A nanobody against a DUF302 domain-containing protein

The starting design is a 119-residue nanobody that sits across a helix and a neighbouring strand of its target, a DUF302 domain-containing protein from Bacteroidota. All structures and outcomes described here are computed predictions, unverified by measurement.

Target sequence: MKINVIIAGIILFTSSITTAQTQVMEKPVVMLEDQSRYGFDETISQLSAIIVERGWKITTTHDLQGTMKKNGKEVLPVSVIELCNPNHAYQILSKDEFRNVSPMLPCRISVYEKSDGITYLSRMNAPAFAGMIGGEAGITMVRAFNETEEMLGGVIRK

Starting nanobody: QLQLVESGGGLVQPGGSLRLSCEASGSISSIRATAWYRQAPGKQRELVAWIFRSGQTIYADSVKGRFTISRDNAKNTVYLQMNSLRPEDTAIYYCAALADDDGGIGLHWGKGTPVTVSS

The two are predicted to dock like this:
């Protein structure tokens, strides 16, 4: 009787220890990448039409391929579109405690071709960062991200 | 600078047809796509159709099968052929160009052309 109780207690204790050690930490995805259903120039045009139709502003486009070519370097097509919703930006910029987030405020979507001839889009995984920032700025970042993900739905291959 | 001039609006009976024209001048090489929008009295401006540089088109559901957007590159002109017109198509119709502008991309608007569908 006493030996059986001790053995049962040890078995339960060891089973708990063995089960607990198998948890694997998942690496957060920093950048989200998807294939476009269009070629490079058409992806930019289609996405830009969606952005402006949703009332967002395209403030800057960066032709990185052109910049690299001016520096004597050849790369495949790549551009970065900077887009802004002034209402979301105001929620962050109007409050002193959140103005340090301003380096992240222009939402950026990169459009590029890979050597497989396929066009891709990339953007920051803003919800992963929103938790570290917190407060109304974090909430606003998630809201802005959800809106831009809806726009990307118009150009991403399903 | 980019300029857009609409024409072809007017009064038409239900079931009738009109063709709107949007002639572009100036920085026309920067145009990525051209659209028609419309705004009825007391309503928000709404998309009617897009035509992209590639030739792809997009239509609002309310006009599919009745309206056709097209382009004549030799004349720098985009057309909207409107058939089977209904009273609810009454609006000011605006041409808009999606174009590169000062490092960004934006819409450039025409002044609009009125269309009235009425008996």
């Amino acid at each position: 009787m006493k030996i059986n109780v001790i053995i049962a207690g040890i078995i339960l204790f060891t089973s708990s220890i063995t089960t607990a050690q198998t948890q694997v930490m998942e690496k957060p995805v920093v950048m989200l990448e998807d294939q476009s259903r269009y070629g490079f120039d058409e992806t930019i045009s289609q996405l830009s039409a969606i952005i402006v139709e949703r009332g967002w502003k395209i403030t800057t486009t960066h032709d990185l391929q052109g910049t690299m070519k001016k520096n004597g370097k050849e790369v495949l097509p790549v551009s970065v579109i900077e887009l802004c919703n002034p209402n979301h930006a105001y929620q962050i910029l109007s409050k002193d405690e959140f103005r340090n987030v301003s380096p992240m405020l222009p939402c950026r979507i990169s459009v590029y071709e890979k050597s497989d001839g396929i066009t891709y889009l990339s953007r920051m995984n803003a919800p992963a960062f929103a938790g570290m920032i917190g407060g109304e700025a974090g909430i606003t970042m998630v809201r802005a991200f959800n809106e831009t993900e809806e726009m990307l739905g118009g150009v991403i291959r399903k | 600078q980019l300029q857009l001039v609409e024409s072809g609006g007017g009064l038409v009976q239900p079931g009738g047809s009109l063709r709107l024209s949007c002639e572009a001048s100036g920085s026309i090489s920067s145009i990525r796509a051209t659209a028609w929008y419309r705004q009825a009295p007391g309503k928000q401006r709404e998309l009617v159709a897009w035509i992209f540089r590639s030739g792809q088109t997009i239509y609002a559901d309310s006009v599919k099968g009745r309206f056709t957007i097209s382009r004549d590159n030799a004349k720098n002109t985009v057309y909207l052929q409107m058939n089977s017109l209904r009273p609810e198509d009454t609006a000011i119709y605006y041409c808009a160009a999606l174009a590169d502008d000062d490092g960004g991309i934006g819409l450039h608007w025409g002044k609009g052309t009125p269309v009235t569908v009425s008996s």

Numbering is sequential along each chain and follows no antibody scheme. The binder's framework Leu47, CDR2 Trp50 and Phe52, and CDR3 Leu98 and Leu107 lie against the target helix from Ser45 to Glu53. Binder Ser54 and Gln56 add hydrogen bonds, while Gly103 and Ile105 bond to the backbone of the target strand. Each variant is compared with the baseline, the best design so far.

Gly104→Val adds a branched side chain in CDR3, where glycine only grazes the target strand from Ile58 to Thr61. For this variant, the predicted affinity declines sharply. No reliable pose emerges; the loop in this design may need glycine's backbone freedom.

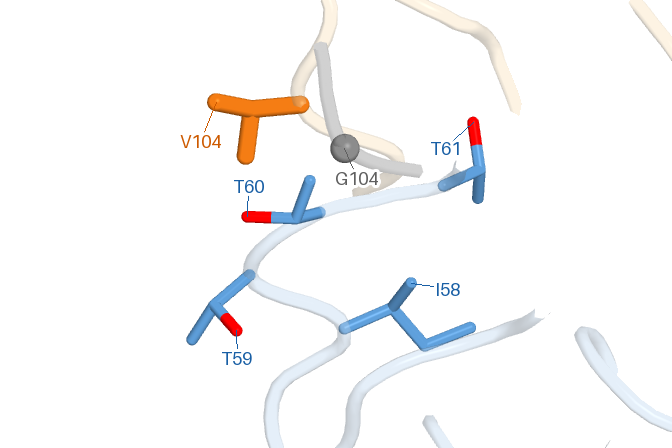
Gly104→Val overlaid on the baseline pose, with the old residue gray, the new one orange, and target Ile58, Thr59, Thr60 and Thr61 blue. In every panel, a dashed line is a polar contact in that particular model; some don't hold up in repeat predictions, and the text doesn't count them.

Ile105→Tyr enlarges the CDR3 residue that nestles against target Ser48, Ile58 and Thr61. The computed outcome is a large loss of binding. The binder's placement becomes uncertain, plausibly because the ring is too bulky for the space between helix and strand.

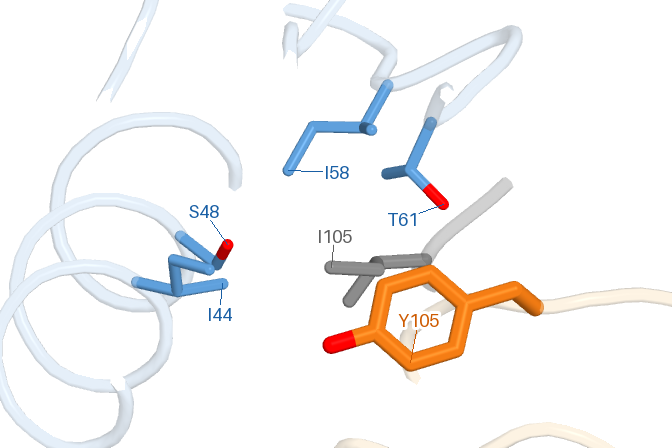
Ile105→Tyr on the baseline pose, with target Ile44, Ser48, Ile58 and Thr61.

Ile105→Leu offers the same target residues a side chain of unchanged size. Once it is introduced, the modelled interaction weakens greatly. The pose is again unresolved, suggesting that isoleucine's branching matters as well as its hydrophobicity.

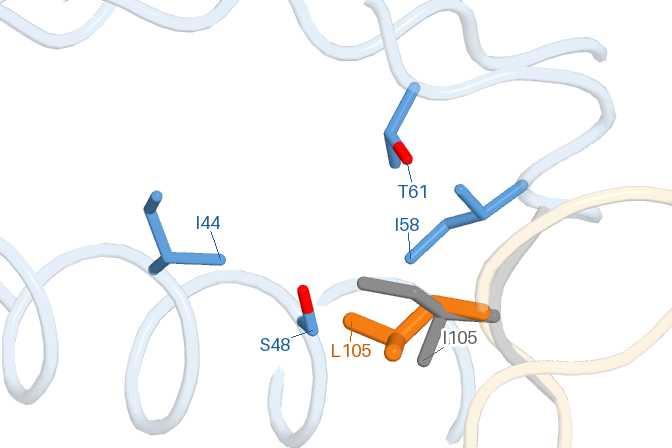
Ile105→Leu on the baseline pose, with target Ile44, Ser48, Ile58 and Thr61.

Leu107→Ile reshapes the CDR3 side chain resting on target Val52. Where this mutation is made, the predicted affinity slips. The new contacts are uncertain, but branching nearer the backbone may fit the valine less well.

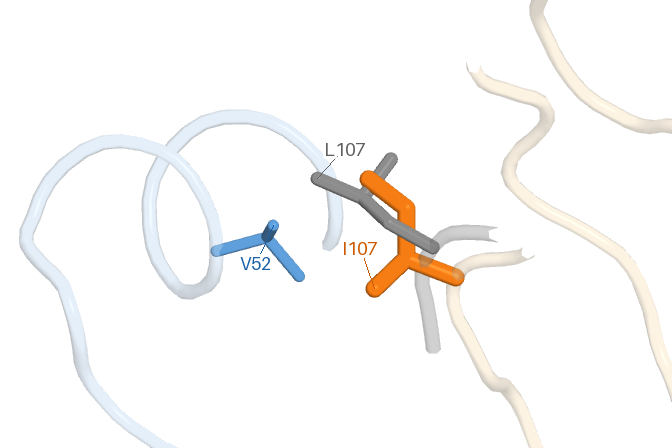
Leu107→Ile beside target Val52.

Gln56→Asn shortens a CDR2 residue that leans on target Tyr38 and hydrogen-bonds to Gln46. With this mutation, the modelled complex seems more tightly bound, and the variant becomes the baseline. Asn56 trades both contacts for a hydrogen bond to target Glu42, already a partner of binder Ser54. The charged carboxylate may be the better acceptor.

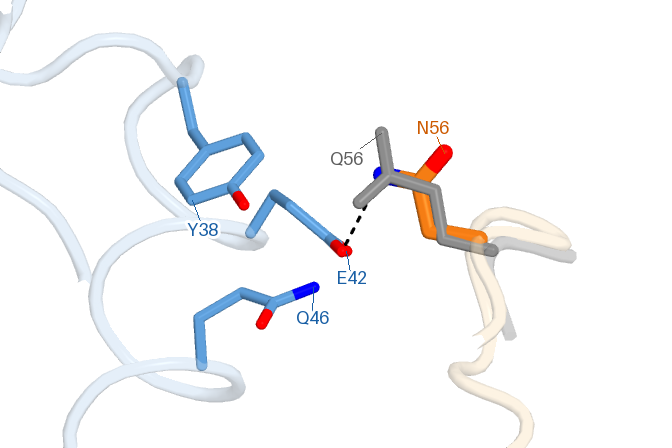
Gln56→Asn among target Tyr38, Glu42 and Gln46.

Trp50→Val removes the CDR2 ring that covers target Ala49. The binder bearing it is predicted to stick far worse than the baseline. No clear binding mode remains, probably because valine cannot reach a partner as small as alanine.

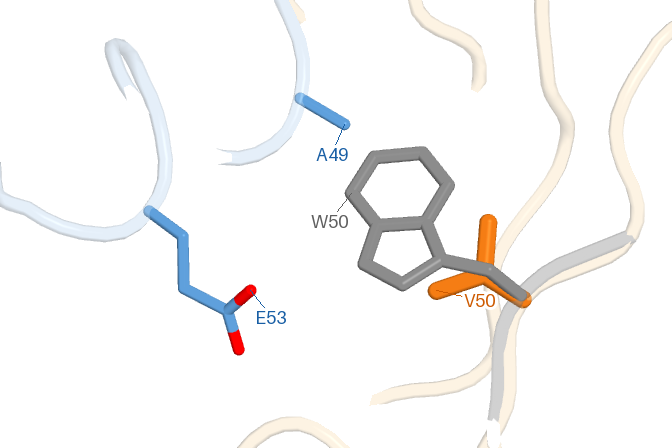
Trp50→Val on the baseline pose, with target Ala49 and Glu53.

Leu107→Ser puts a small polar residue where the binder's leucine meets target Val52. For this variant, the computed affinity falls steeply. The pose is poorly defined, and serine presumably leaves the valine without a nonpolar partner.

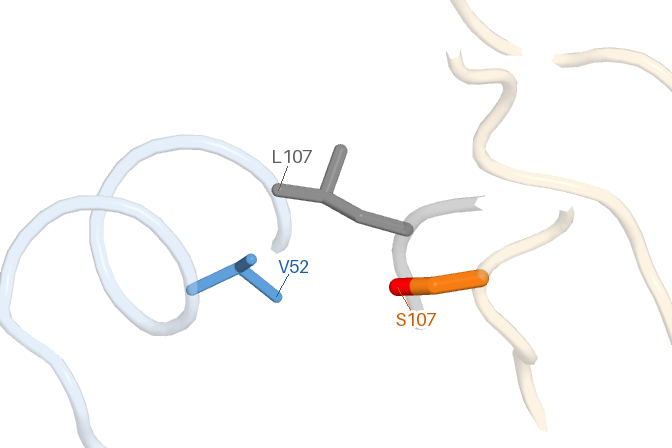
Leu107→Ser beside target Val52.

Ile105→His replaces the binder's aliphatic contact with target Ser48, Ile58 and Thr61. The predicted outcome is a large loss of binding. No dependable contacts can be read, but a flat, polar ring seems a poor match for the space isoleucine fills.

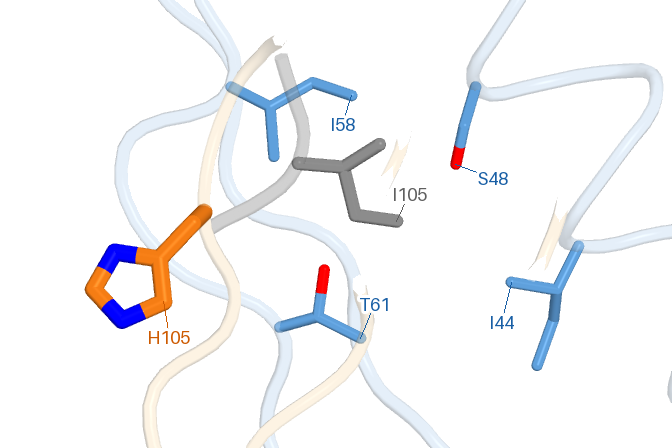
Ile105→His among target Ile44, Ser48, Ile58 and Thr61.

Gly104→Val is now made in the binder carrying Asn56, where glycine still skims target residues 58 to 61. Once it is introduced, the modelled interaction strengthens, and the mutation is kept. Val104 only brushes target Ile58 and Thr59. Elsewhere, binder Arg32 gains packing against target Ile44, while binder Ile105 loses its contact with target Thr61. Valine may therefore act by adjusting how the loops sit. Only residue 56 distinguishes this variant from the earlier Gly104→Val, so the effect depends on context, although the contacts do not explain the reversal.

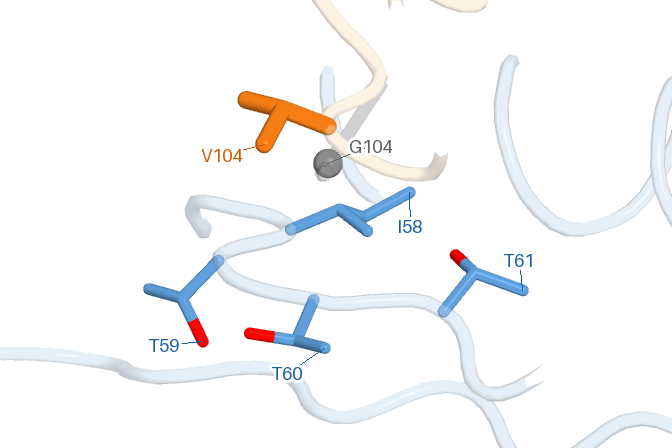
Gly104→Val alongside target Ile58, Thr59, Thr60 and Thr61.

Phe52→Val shrinks the CDR2 residue lying across target Ser45, Gln46 and Ala49. Where this mutation is made, the predicted affinity drops sharply. The binder finds no settled position, probably because valine cannot span a helical turn as the ring does.

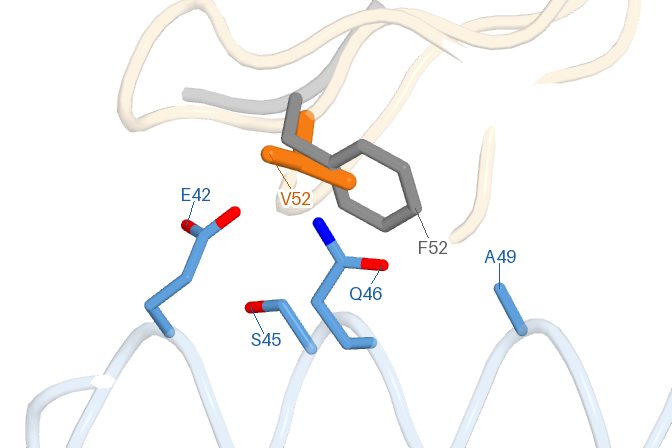
Phe52→Val on the baseline pose, with target Glu42, Ser45, Gln46 and Ala49.

Ile105→Trp places the largest side chain where the binder now touches target Ser48 and Ile58. With it, the modelled complex seems far more loosely bound. Its geometry is unresolved, consistent with a site that selects for isoleucine's shape.

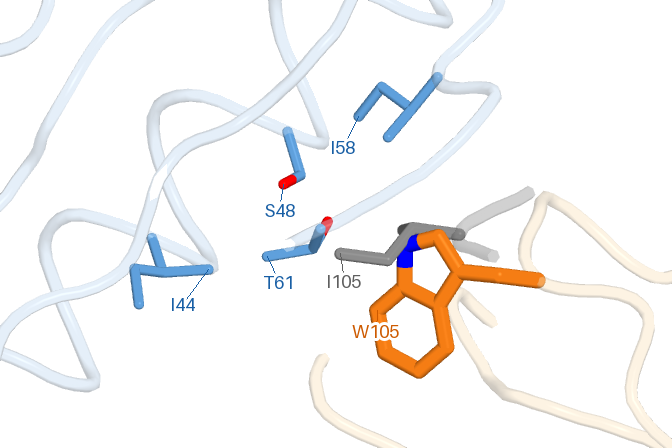
Ile105→Trp on the baseline pose, with target Ile44, Ser48, Ile58 and Thr61.

Phe52→Gly deletes the binder side chain covering target Ser45, Gln46 and Ala49. This binder is expected to stick much worse than the baseline. As with valine, no convincing pose results, pointing to a need for the ring's broad surface.

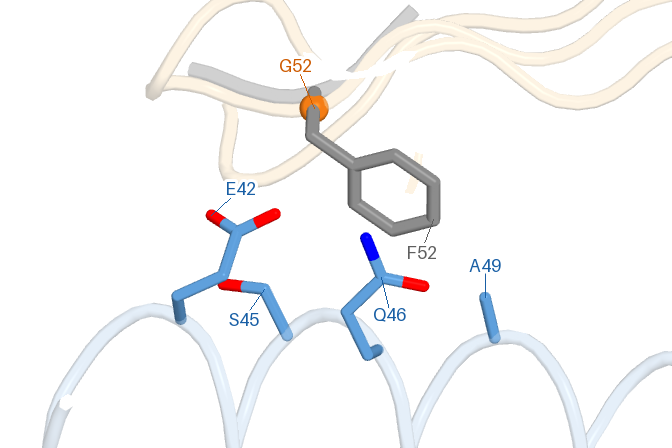
Phe52→Gly on the baseline pose, with target Glu42, Ser45, Gln46 and Ala49.

Asn56→Ser substitutes a hydroxyl for the binder amide bonded to target Glu42. For this variant, the predicted affinity declines. Ser56 still hydrogen-bonds to Glu42, so the contacts alone do not account for the difference; asparagine may offer better reach or geometry.

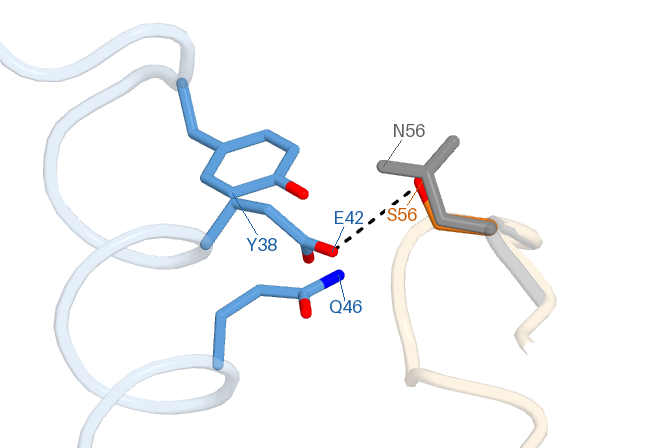
Asn56→Ser among target Tyr38, Glu42 and Gln46.

Arg32→Leu alters a CDR1 residue that lies against target Ile44 and Ser45 and hydrogen-bonds to the serine. The computed outcome is a major loss of binding. The pose is uncertain, but leucine lacks both arginine's reach and its side-chain donors, and either could matter.

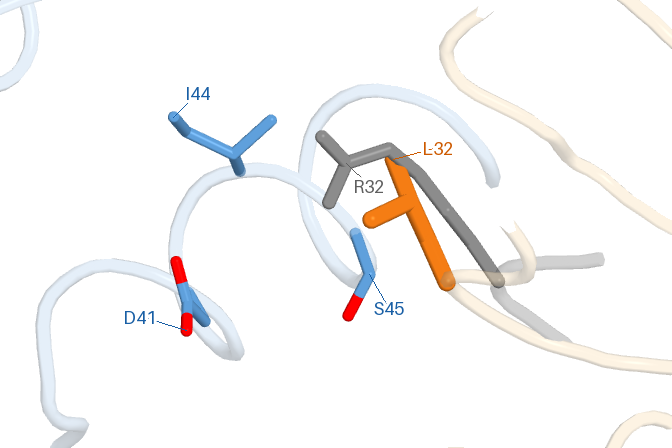
Arg32→Leu near target Asp41, Ile44 and Ser45.

Trp50→Ile exchanges the binder's indole over target Ala49 for an aliphatic group. Once it is introduced, the predicted interaction weakens severely. The model cannot place the binder reliably, and, as with valine, hydrophobicity seems insufficient without tryptophan's size.

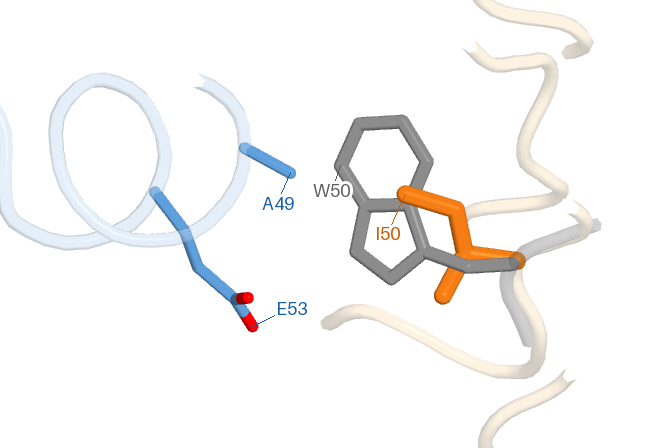
Trp50→Ile on the baseline pose, with target Ala49 and Glu53.

Arg32→Tyr sets a phenol where the binder's arginine meets target Ile44 and Ser45. Where this mutation is made, the computed affinity falls a long way. No trustworthy pose is found. Since tyrosine can also donate a hydrogen bond, arginine's charge or flexible length may be what counts.

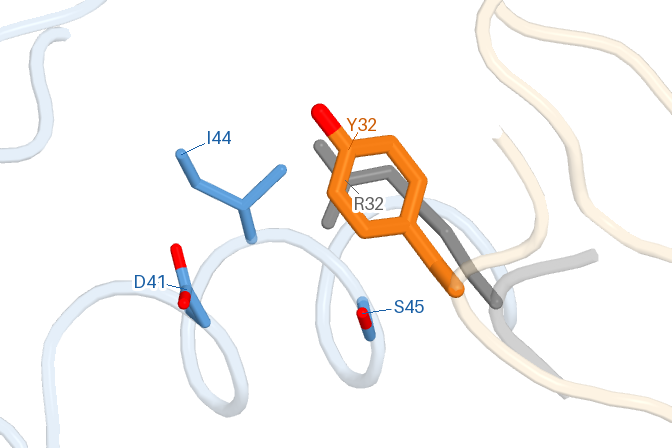
Arg32→Tyr near target Asp41, Ile44 and Ser45.

Ile58→Arg changes the binder's own Ile58, a CDR2 residue in glancing contact with target Gln46. With this mutation, the modelled complex seems more tightly bound, and the variant becomes the baseline. Arg58 forms a salt bridge with target Glu53, which binder Trp50 also touches and hydrogen-bonds to in this model. The gain probably comes from giving an underused position a complementary charge.

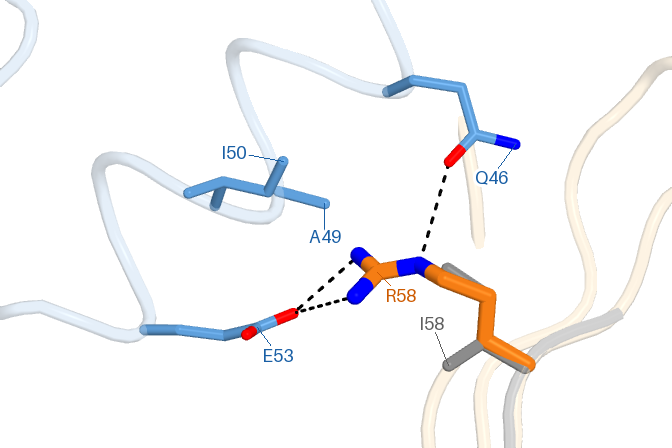
Binder Ile58→Arg with target Gln46, Ala49, Ile50 and Glu53.

The best design overall carries Gln56→Asn, Ile58→Arg and Gly104→Val. It is predicted to bind far better than the starting design, and its interface is modelled with confidence.

Final nanobody: QLQLVESGGGLVQPGGSLRLSCEASGSISSIRATAWYRQAPGKQRELVAWIFRSGNTRYADSVKGRFTISRDNAKNTVYLQMNSLRPEDTAIYYCAALADDDGVIGLHWGKGTPVTVSS

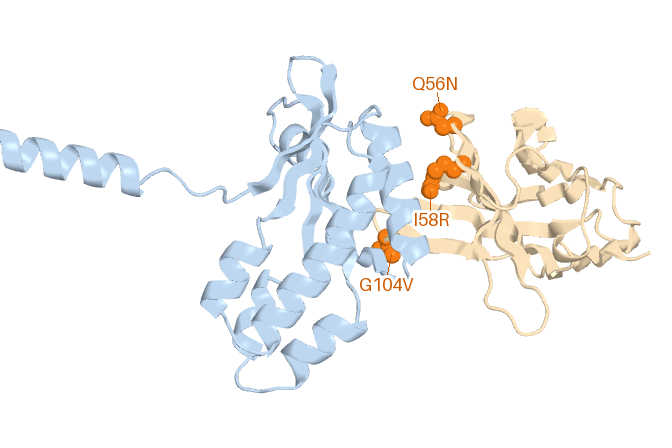
The whole final complex, with the target pale blue, the binder pale orange, and the side chains that differ from the start as orange spheres.

Against this target, the predictions favour a closely fitted hydrophobic centre. Binder Trp50 and Phe52 supply broad aromatic surfaces around target Ala49, binder Leu107 covers target Val52, and binder Ile105 fits between helix and strand. Smaller residues at binder positions 50 and 52, rings at 105 and serine at 107 are best avoided, as are even swaps between leucine and isoleucine at 105 and 107. Binder Leu47, Ser54, Leu98 and Gly103 also make contacts, though no variant tests them.

Around that centre, the predictions favour polar side chains of suitable reach: arginine rather than leucine or tyrosine at binder position 32 for target Ile44 and Ser45, asparagine at 56 for target Glu42, and arginine at 58 for target Glu53. Valine at binder position 104 is favoured with Asn56 present and strongly disfavoured with Gln56, so it is best carried together with the asparagine.